The target was a MoaD/ThiS family protein from Alphaproteobacteria.

Target sequence: MRLVFLGKFGELAPESLHSPALPDGVRTLADLKGWIARQSPPLGRAMALTTTRVAVNQALVRDLSHPVAAGDEIAFLPPMSGG

Starting nanobody, numbered sequentially: QVQLVESGGGLVQAGGSLRLSCAASGRTLSDYTVGWFRQAQGKEREFVATIIWSSGSTYYTNSVKGRFTISRDDATNTVYLQMNSLKPEDTAIYYCAAYFGSLRFLYYLDNIYAYWGQGTQVTVSS

A model of the two together, with the target as the first chain:
Amino acid sequence: MRLVFLGKFGELAPESLHSPALPDGVRTLADLKGWIARQSPPLGRAMALTTTRVAVNQALVRDLSHPVAAGDEIAFLPPMSGG
Amino acid sequence: QVQLVESGGGLVQAGGSLRLSCAASGRTLSDYTVGWFRQAQGKEREFVATIIWSSGSTYYTNSVKGRFTISRDDATNTVYLQMNSLKPEDTAIYYCAAYFGSLRFLYYLDNIYAYWGQGTQVTVSS
């Protein structure tokens, strides 16, 4: 899978997170965010502080129950309002 | 980490042309999107143009469309902004910016760009 960390998230993301294999037991965006936080606690904390917008394959999604697949590109966007 | 260095700014008369360069180091830009933003004195920073490196797809703000061209050179890891038919309202500090990824939307938002150059001044006199 391909993980894209935009803006301030990109500064915190280790390069090892750009192209991970789909982790065992990760089925949704919520599971994936939990896994990311275990790989990089500073990134996990930054993404938890505000509503992080997520895009799956170039489309914004509204909730973290959205499924993930090994071939997906998933982008984590910093807050766009209040900035 | 990506470092960006702009060059090519200067003073030019209205109707003239300038070519800005943005040289990148630290990473090749093949998986990046690179854009130009500008900030005139007393105004907010605004989007000018962007290029998705992998596809070559380009996007422009309306006020520069047809006058400015963004391009890339893989061999030198450099992005260019060719500015033709310059107007006094094009006067600003021009910033090169980049992010890892290839979004075809939100490319105009400065907060998605992780890496920024120092800026280069462009002044267009009448």
């Amino acid at each position: 899978m391909r993980l894209v960390f935009l803006g301030k998230f990109g500064e915190l993301a280790p390069e090892s997170l750009h192209s991970p294999a789909l982790p065992d037991g990760v089925r949704t965006l919520a599971d994936l965010k939990g896994w990311i936080a275990r790989q990089s606690p500073p990134l996990g904390r930054a993404m938890a502080l505000t509503t992080t917008r997520v895009a799956v394959n170039q489309a914004l999604v509204r909730d973290l129950s959205h499924p993930v697949a090994a071939g997906d590109e998933i982008a984590f966007l910093p807050p766009m309002s209040g900035g | 980490q990506v470092q960006l260095v702009e060059s090519g700014g200067g003073l030019v008369q209205a109707g003239g042309s300038l070519r800005l360069s943005c040289a990148a180091s630290g990473r090749t830009l093949s998986d990046y999107t690179v854009g130009w933003f500008r900030q005139a004195q007393g105004k907010e920073r605004e989007f000018v143009a962007t290029i998705i490196w992998s596809s070559g797809s380009t996007y422009y703000t309306n006020s520069v469309k047809g006058r400015f061209t963004i391009s890339r050179d893989d061999a030198t890891n450099t992005v260019y902004l060719q500015m033709n038919s310059l107007k006094p309202e094009d006067t600003a500090i021009y910033y090169c910016a980049a992010y890892f990824g290839s979004l075809r939307f939100l490319y105009y938002l400065d907060n998605i760009y992780a890496y920024w150059g120092q800026g280069t001044q462009v002044t267009v006199s009448s």

All structures and outcomes here were computed, and none was tested experimentally.

## Mutant 1

Consider two mutations in the binder's CDR3 loop, phenylalanine 100 to tyrosine and leucine 103 to methionine. Phe100 had rested against target Arg2 and His18, and Leu103 against target Leu6. Predicted affinity rose, and this mutant became the current lead. Tyr100 kept only the His18 contact, while Met103 reached both Leu6 and target Ala75. Flexible methionine may have fitted this nonpolar patch better, although neither mutation was tested alone.

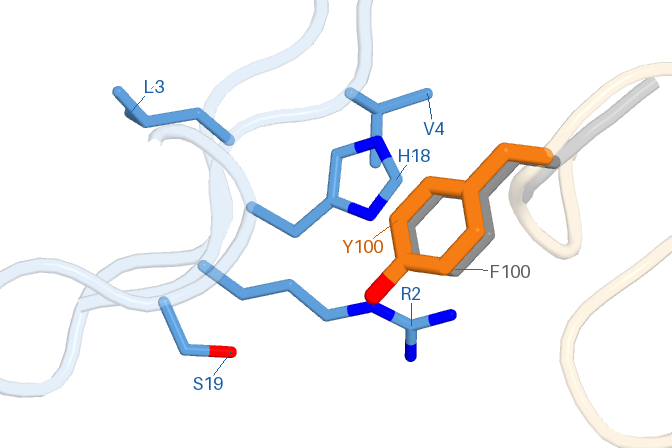
Phenylalanine 100 to tyrosine near target Arg2 and His18, with the old side chain gray, the new orange and target residues blue. Throughout, dashed lines are the polar contacts of just the one model drawn; the text goes by what most predictions agree on, which may be fewer bonds.

## Mutant 2

This mutant changed tyrosine 99 to aspartate, tyrosine 100 to histidine, leucine 109 to tyrosine and tyrosine 115 to phenylalanine. The originals touched target Leu6, His18, Met80 and, faintly, Gly10, respectively. The resulting binder was predicted to grip far less firmly than the current lead. It had no reliable docking position. A charge beside nonpolar Leu6 was one plausible cause among several.

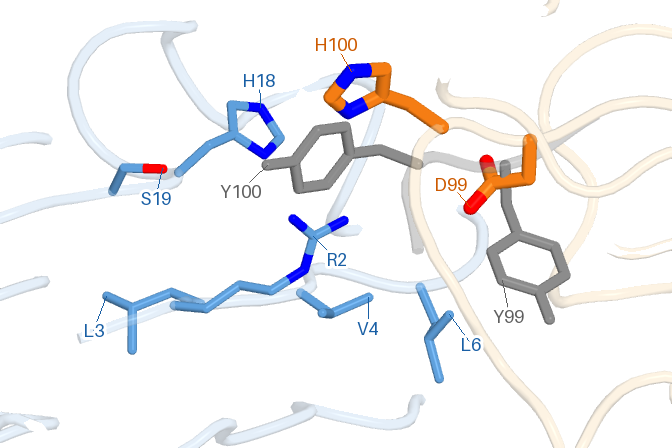
Tyrosine 99 to aspartate and tyrosine 100 to histidine, near target Leu6 and His18.

## Mutant 3

Next came serine 102 to histidine, methionine 103 to serine, isoleucine 112 to tyrosine and alanine 114 to threonine. Ser102 made a backbone hydrogen bond with target Gln58, and Met103 covered target Leu6 and Ala75. Ile112 touched Leu6 and paired backbones with target Gly7, which Ala114 also touched. Modelled binding was weaker than the current lead's.

Tyr112 added contacts with target Arg53, Leu77 and Pro78, and Thr114 hydrogen-bonded to the Gly7 backbone. However, positions 102 and 104 lost their bonds to Gln58, and Ser103 left the nonpolar patch. These losses apparently outweighed the gains.

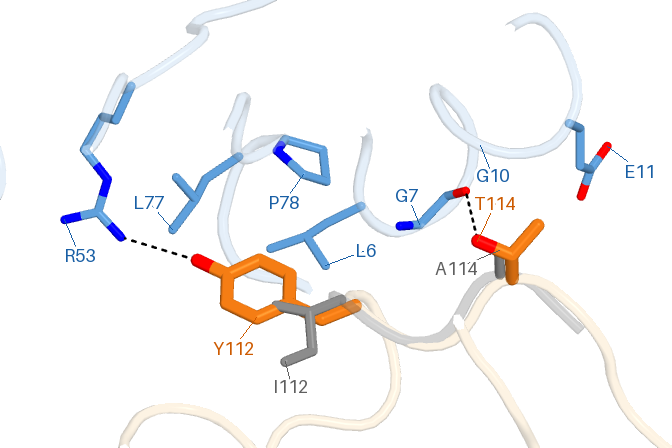
Isoleucine 112 to tyrosine and alanine 114 to threonine, near target Leu6, Gly7, Arg53 and Pro78.

## Mutant 4

Consider arginine 104 to threonine with tyrosine 113 to leucine. Arg104 lay against target Gln58 and made a backbone hydrogen bond with it, whereas Tyr113 only grazed target Gly7. Predicted affinity fell far below the current lead's. No dependable complex emerged, so contacts could not show which mutation mattered.

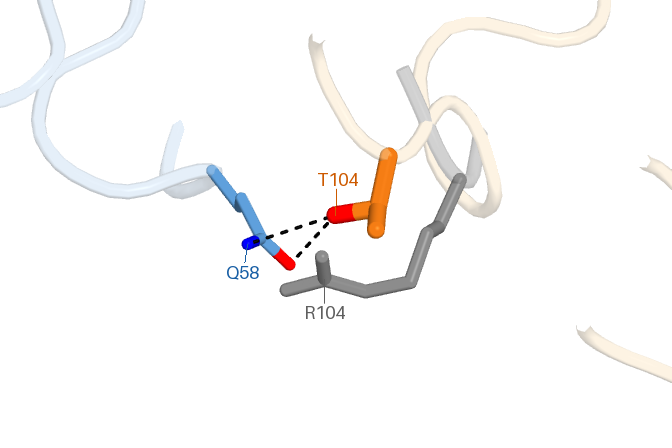
Arginine 104 to threonine, beside target Gln58.

## Mutant 5

Tyrosine 100 to glycine and phenylalanine 105 to tyrosine altered a ring touching target His18 and another touching target Gln58 and Leu60. The computed grip was much looser than the current lead's, with no settled placement. Glycine removed a side chain and added flexibility, while tyrosine put a hydroxyl near a nonpolar residue; either could have been costly.

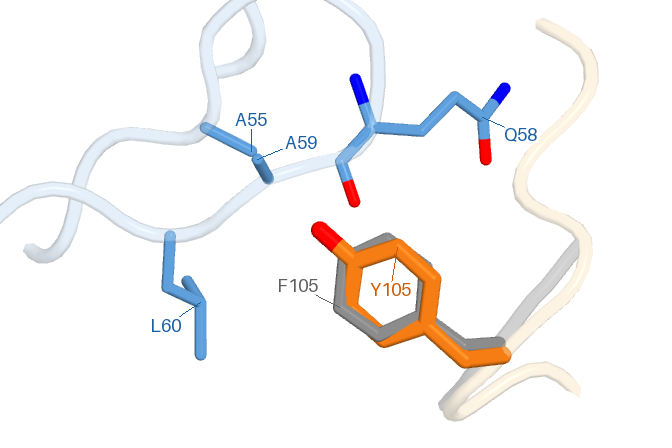
Phenylalanine 105 to tyrosine, near target Ala55, Gln58 and Leu60.

## Mutant 6

This mutant combined tyrosine 100 to aspartate, glycine 101 to arginine, methionine 103 to leucine and tyrosine 115 to arginine. On the target, Tyr100 touched His18, Gly101 brushed Arg2 and Val4, Met103 covered Leu6 and Ala75, and Tyr115 grazed Gly10. Predicted binding was far weaker than the current lead's. No credible arrangement was found; among other possibilities, Arg101 may have crowded and repelled target Arg2.

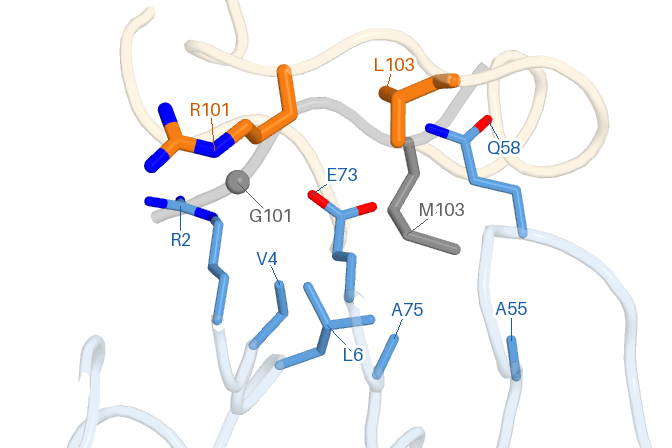
Glycine 101 to arginine and methionine 103 to leucine, near target Arg2, Val4, Leu6 and Ala75.

## Mutant 7

Consider aspartate 31 to serine, in CDR1, with arginine 104 to asparagine. In the current lead, Asp31 scarcely reached target Arg2, while Arg104 bonded to and lay against target Gln58. Predicted affinity dropped sharply. Ser31 still skimmed Arg2, and Asn104 kept the backbone bond but lost the packing. Binder Met103 also left target Ala75. These modest changes did not fully explain so large a drop.

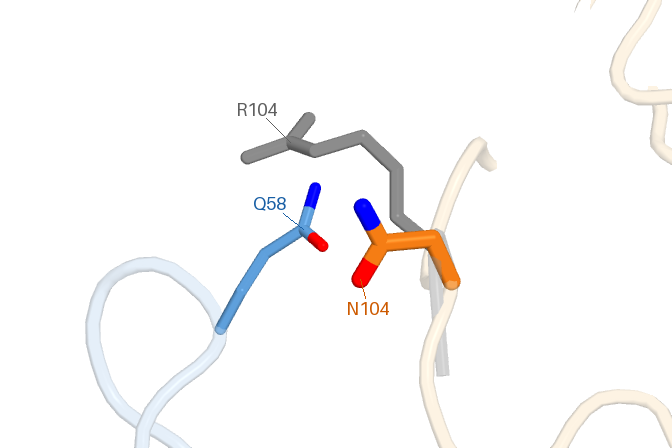
Arginine 104 to asparagine, beside target Gln58.

## Mutant 8

Serine 102 to alanine and tyrosine 113 to isoleucine replaced a backbone partner of target Gln58 and a ring grazing target Gly7. This binder was expected to hold far less firmly than the current lead, and its placement was uncertain. Alanine could still offer a backbone bond, so suspicion fell on losing Tyr113, as in mutant 4. That ring may have supported the loop's shape.

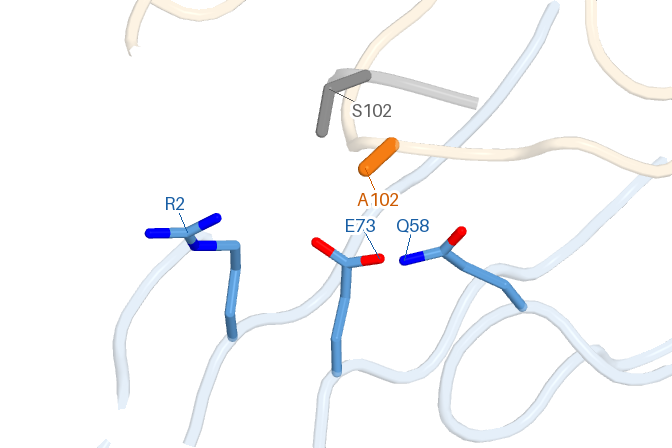
Serine 102 to alanine, near target Arg2, Gln58 and Glu73.

## Mutant 9

Here tyrosine 100 to phenylalanine accompanied phenylalanine 105 to tyrosine, moving a hydroxyl from the ring on target His18 to the ring on target Gln58 and Leu60. Modelled binding was far weaker than the current lead's, without a trustworthy complex. The starting design had docked with Phe100, so Tyr105, shared with mutant 5, was the likelier liability.

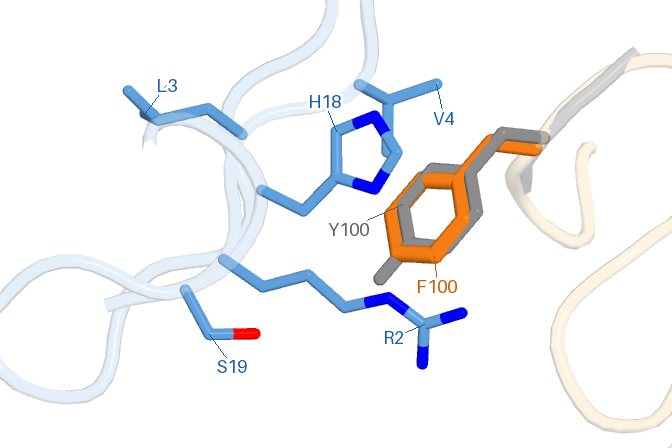
Tyrosine 100 to phenylalanine, near target Arg2, Val4 and His18.

## Mutant 10

Consider aspartate 31 to tyrosine with tyrosine 100 to arginine. Asp31 lightly touched target Arg2, and Tyr100 rested on target His18. Predicted affinity increased, making this the current lead.

Arg100 lay against His18, hydrogen-bonded to it and formed a salt bridge with target Glu15, which binder Arg27 stopped packing against. Binder Asn111 gained contact with target Met80. Since Tyr31 made no persistent contact, arginine's reach and complementary charge offered the likelier explanation.

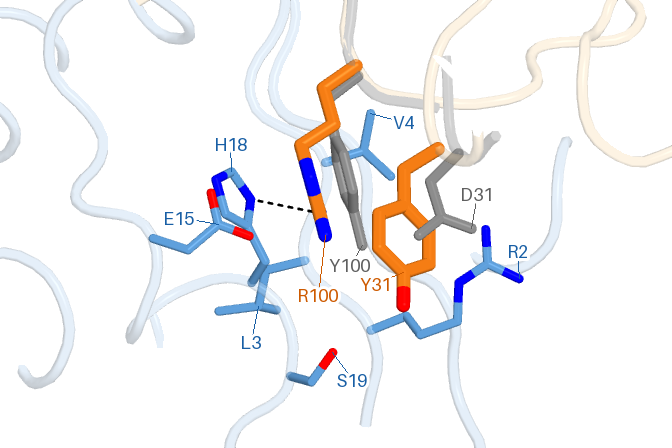
Aspartate 31 to tyrosine and tyrosine 100 to arginine, near target Arg2, Glu15 and His18.

## Mutant 11

This mutant introduced arginine 100 to tyrosine, serine 102 to glutamine, arginine 104 to threonine and asparagine 111 to tyrosine. Arg100 engaged target Glu15 and His18, and Ser102 and Arg104 made backbone bonds with target Gln58. Asn111 bonded to the backbone of target Pro79 and touched target Met80. The new binder was predicted to grip more firmly and became the current lead.

Tyr100 gave up the salt bridge but hydrogen-bonded to target Arg2 and packed against target Val4 and His18. Binder Tyr31 now also bonded to and rested on Arg2. Both backbone bonds to Gln58 survived, and Thr104 added another hydrogen bond. Tyr111 spread across target Pro78, Pro79 and Met80, a surface suited to an aromatic ring. No single mutation could be credited, but threonine's acceptance here pointed to Leu113 as mutant 4's problem.

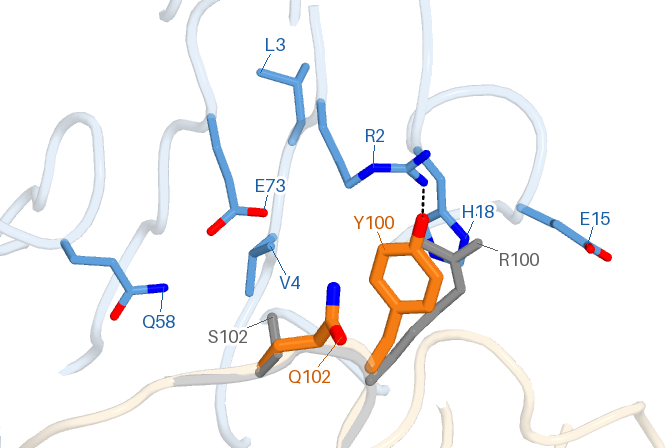
Arginine 100 to tyrosine and serine 102 to glutamine, near target Arg2, Glu15, His18 and Gln58.

## Mutant 12

Tyrosine 31 to aspartate and tyrosine 100 to phenylalanine altered both rings that hydrogen-bonded to target Arg2. Computed binding was far weaker than the current lead's. Asp31 made a salt bridge and a backbone bond with Arg2, while Phe100 touched Arg2 and target His18 but lost its hydrogen bond and its contact with target Val4. An exposed salt bridge, competing with water, apparently could not replace the paired tyrosines.

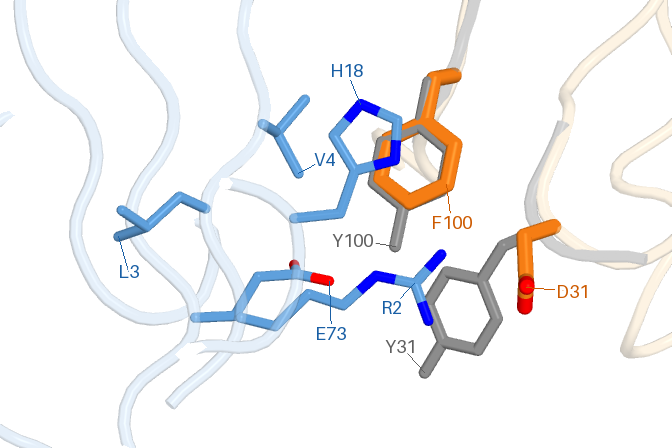
Tyrosine 31 to aspartate and tyrosine 100 to phenylalanine, around target Arg2, Val4 and His18.

## Mutant 13

Consider tyrosine 100 to phenylalanine with tyrosine 113 to isoleucine. Tyr100 engaged target Arg2, Val4 and His18, while Tyr113 just brushed target Gly7. Predicted affinity fell steeply from the current lead's, and docking was unreliable. Phe100 had still allowed docking in mutant 12, which again suggested a structural role for Tyr113.

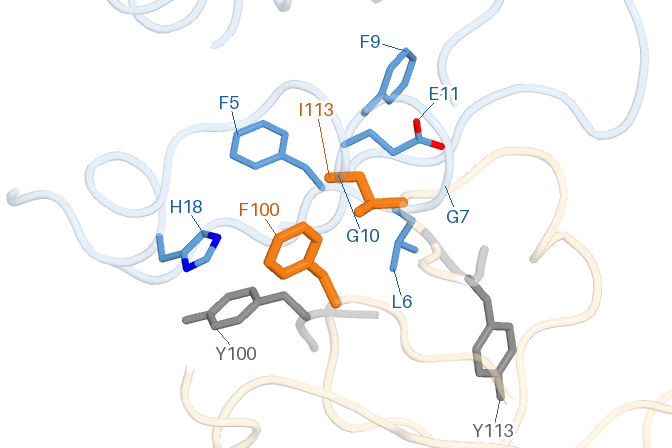
Tyrosine 100 to phenylalanine and tyrosine 113 to isoleucine, overlaid on the current lead's pose near target Gly7 and His18.

## Mutant 14

Alanine 114 to glutamate and tyrosine 115 to phenylalanine changed a residue nestled against target Gly7 and Gly10 and another grazing Gly10. The predicted grip was far looser than the current lead's. Glu114 kept only Gly10, Phe115 made no lasting contact, and binder Met103 lost target Ala75. Glutamate may have been too large here, or repelled by nearby target Glu11.

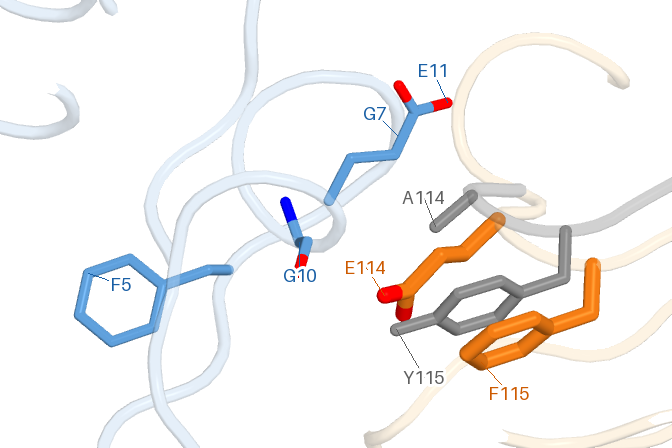
Alanine 114 to glutamate and tyrosine 115 to phenylalanine, near target Gly7, Gly10 and Glu11.

## Mutant 15

Tyrosine 100 to aspartate and tyrosine 111 to methionine replaced the rings on target Arg2, Val4 and His18 and on target Pro78, Pro79 and Met80. Modelled binding was much weaker than the current lead's, with no convincing complex. Two broad contact surfaces were probably lost together, and short, acidic Asp100 may have sat poorly near Val4 and target Glu15.

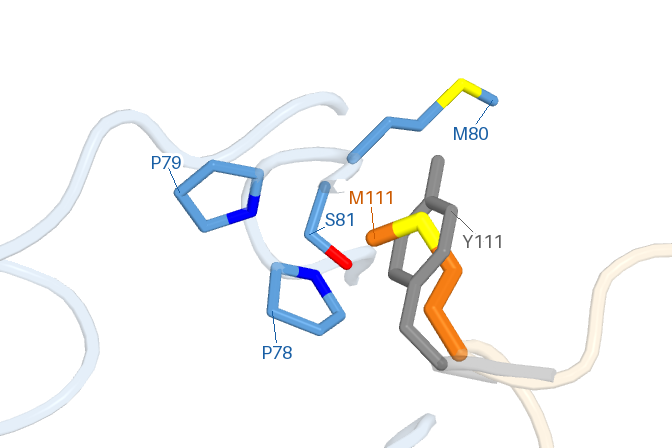
Tyrosine 111 to methionine, near target Pro78, Pro79 and Met80.

## Mutant 16

Consider tyrosine 100 to leucine with leucine 106 to tyrosine. Tyr100 contacted target Arg2, Val4 and His18, and Leu106 skimmed target Leu77. Predicted affinity was far below the current lead's, and placement was unresolved. Leu100 offered neither a flat surface nor a hydrogen-bonding group, though the added bulk at 106 could also have interfered.

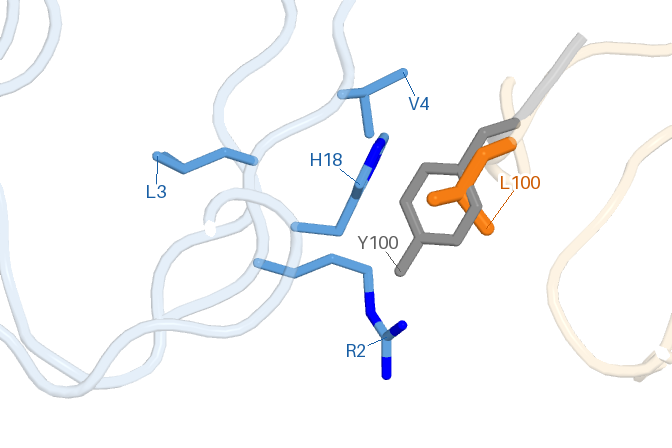
Tyrosine 100 to leucine, near target Arg2, Val4 and His18.

## Mutant 17

Tyrosine 31 to leucine and tyrosine 111 to isoleucine exchanged the rings on target Arg2 and on target Pro78, Pro79 and Met80 for aliphatic groups. This binder was expected to grip far less firmly than the current lead. Leu31 had no consistent contact, Ile111 reached only Met80, and binder Tyr100 lost its bond to Arg2. Hydrophobicity alone seemed insufficient, and the two tyrosines at Arg2 may have supported each other.

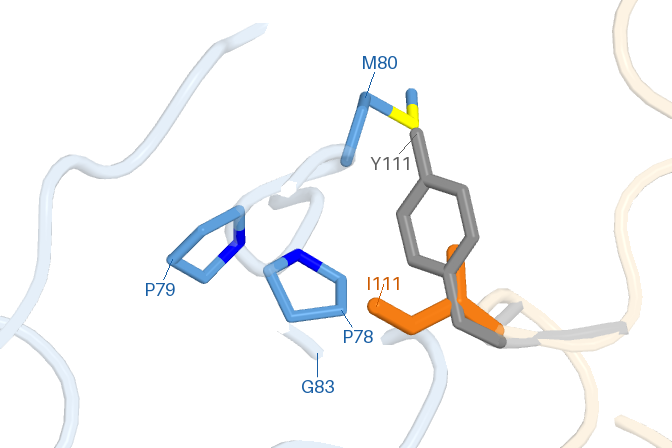
Tyrosine 111 to isoleucine, near target Pro78, Pro79 and Met80.

## Mutant 18

This mutant carried tyrosine 100 to arginine and phenylalanine 105 to asparagine. Tyr100 engaged target Arg2, Val4 and His18, and Phe105 covered target Gln58 and Leu60. Predicted binding was weaker than the current lead's.

Arg100 recovered its bonds to target Glu15 and His18, and Asn105 bonded to the Gln58 backbone. However, Asn105 lacked the ring's packing, binder Tyr31 left Arg2, and binder Met103 lost target Leu6. The new polar bonds probably did not repay these losses.

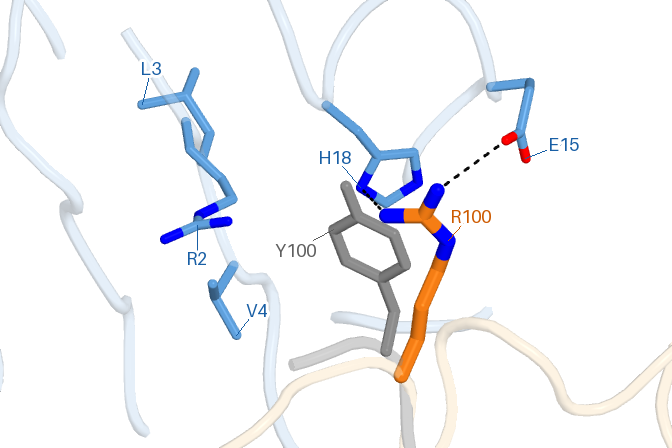
Tyrosine 100 to arginine, near target Arg2, Glu15 and His18.

## What the predictions favored

Mutant 11 was the best design overall, predicted to bind far better than the start, with a confidently modelled interface. It carried Tyr31, Tyr100, Gln102, Met103, Thr104 and Tyr111.

Final sequence: QVQLVESGGGLVQAGGSLRLSCAASGRTLSYYTVGWFRQAQGKEREFVATIIWSSGSTYYTNSVKGRFTISRDDATNTVYLQMNSLKPEDTAIYYCAAYYGQMTFLYYLDYIYAYWGQGTQVTVSS

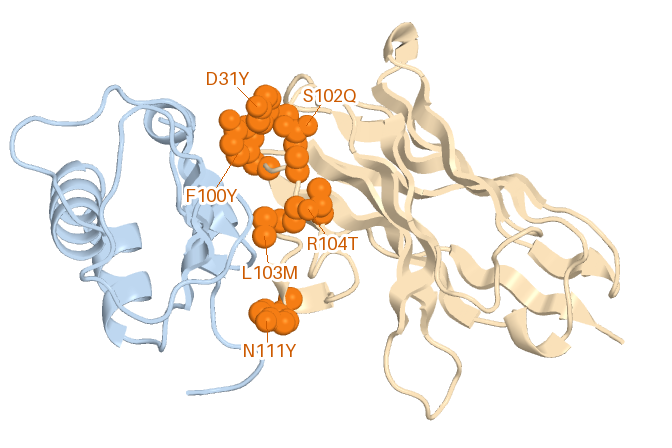
The final complex, with the target pale blue, the binder pale orange and side chains differing from the start as orange spheres.

The predictions favored a binder that covered target Leu6 with nonpolar surfaces, supplied by Tyr99, Met103 and Ile112, and made backbone bonds from positions 102 and 104 to target Gln58 and from 112 to target Gly7. Around this center, they favored tyrosines at 31 and 100 for target Arg2, phenylalanine at 105 for target Leu60, tyrosine at 111 for target Pro78 through Met80, and a small residue at 114. Binder Arg27 supplied a salt bridge to target Glu15, and arginine was a workable alternative at 100.

The predictions disfavored small or aliphatic residues at 100, polar replacements at 105, acids at 99 or 114, and replacing Tyr113 despite its slight contact. Because mutations always came in groups, these individual preferences remained inferences.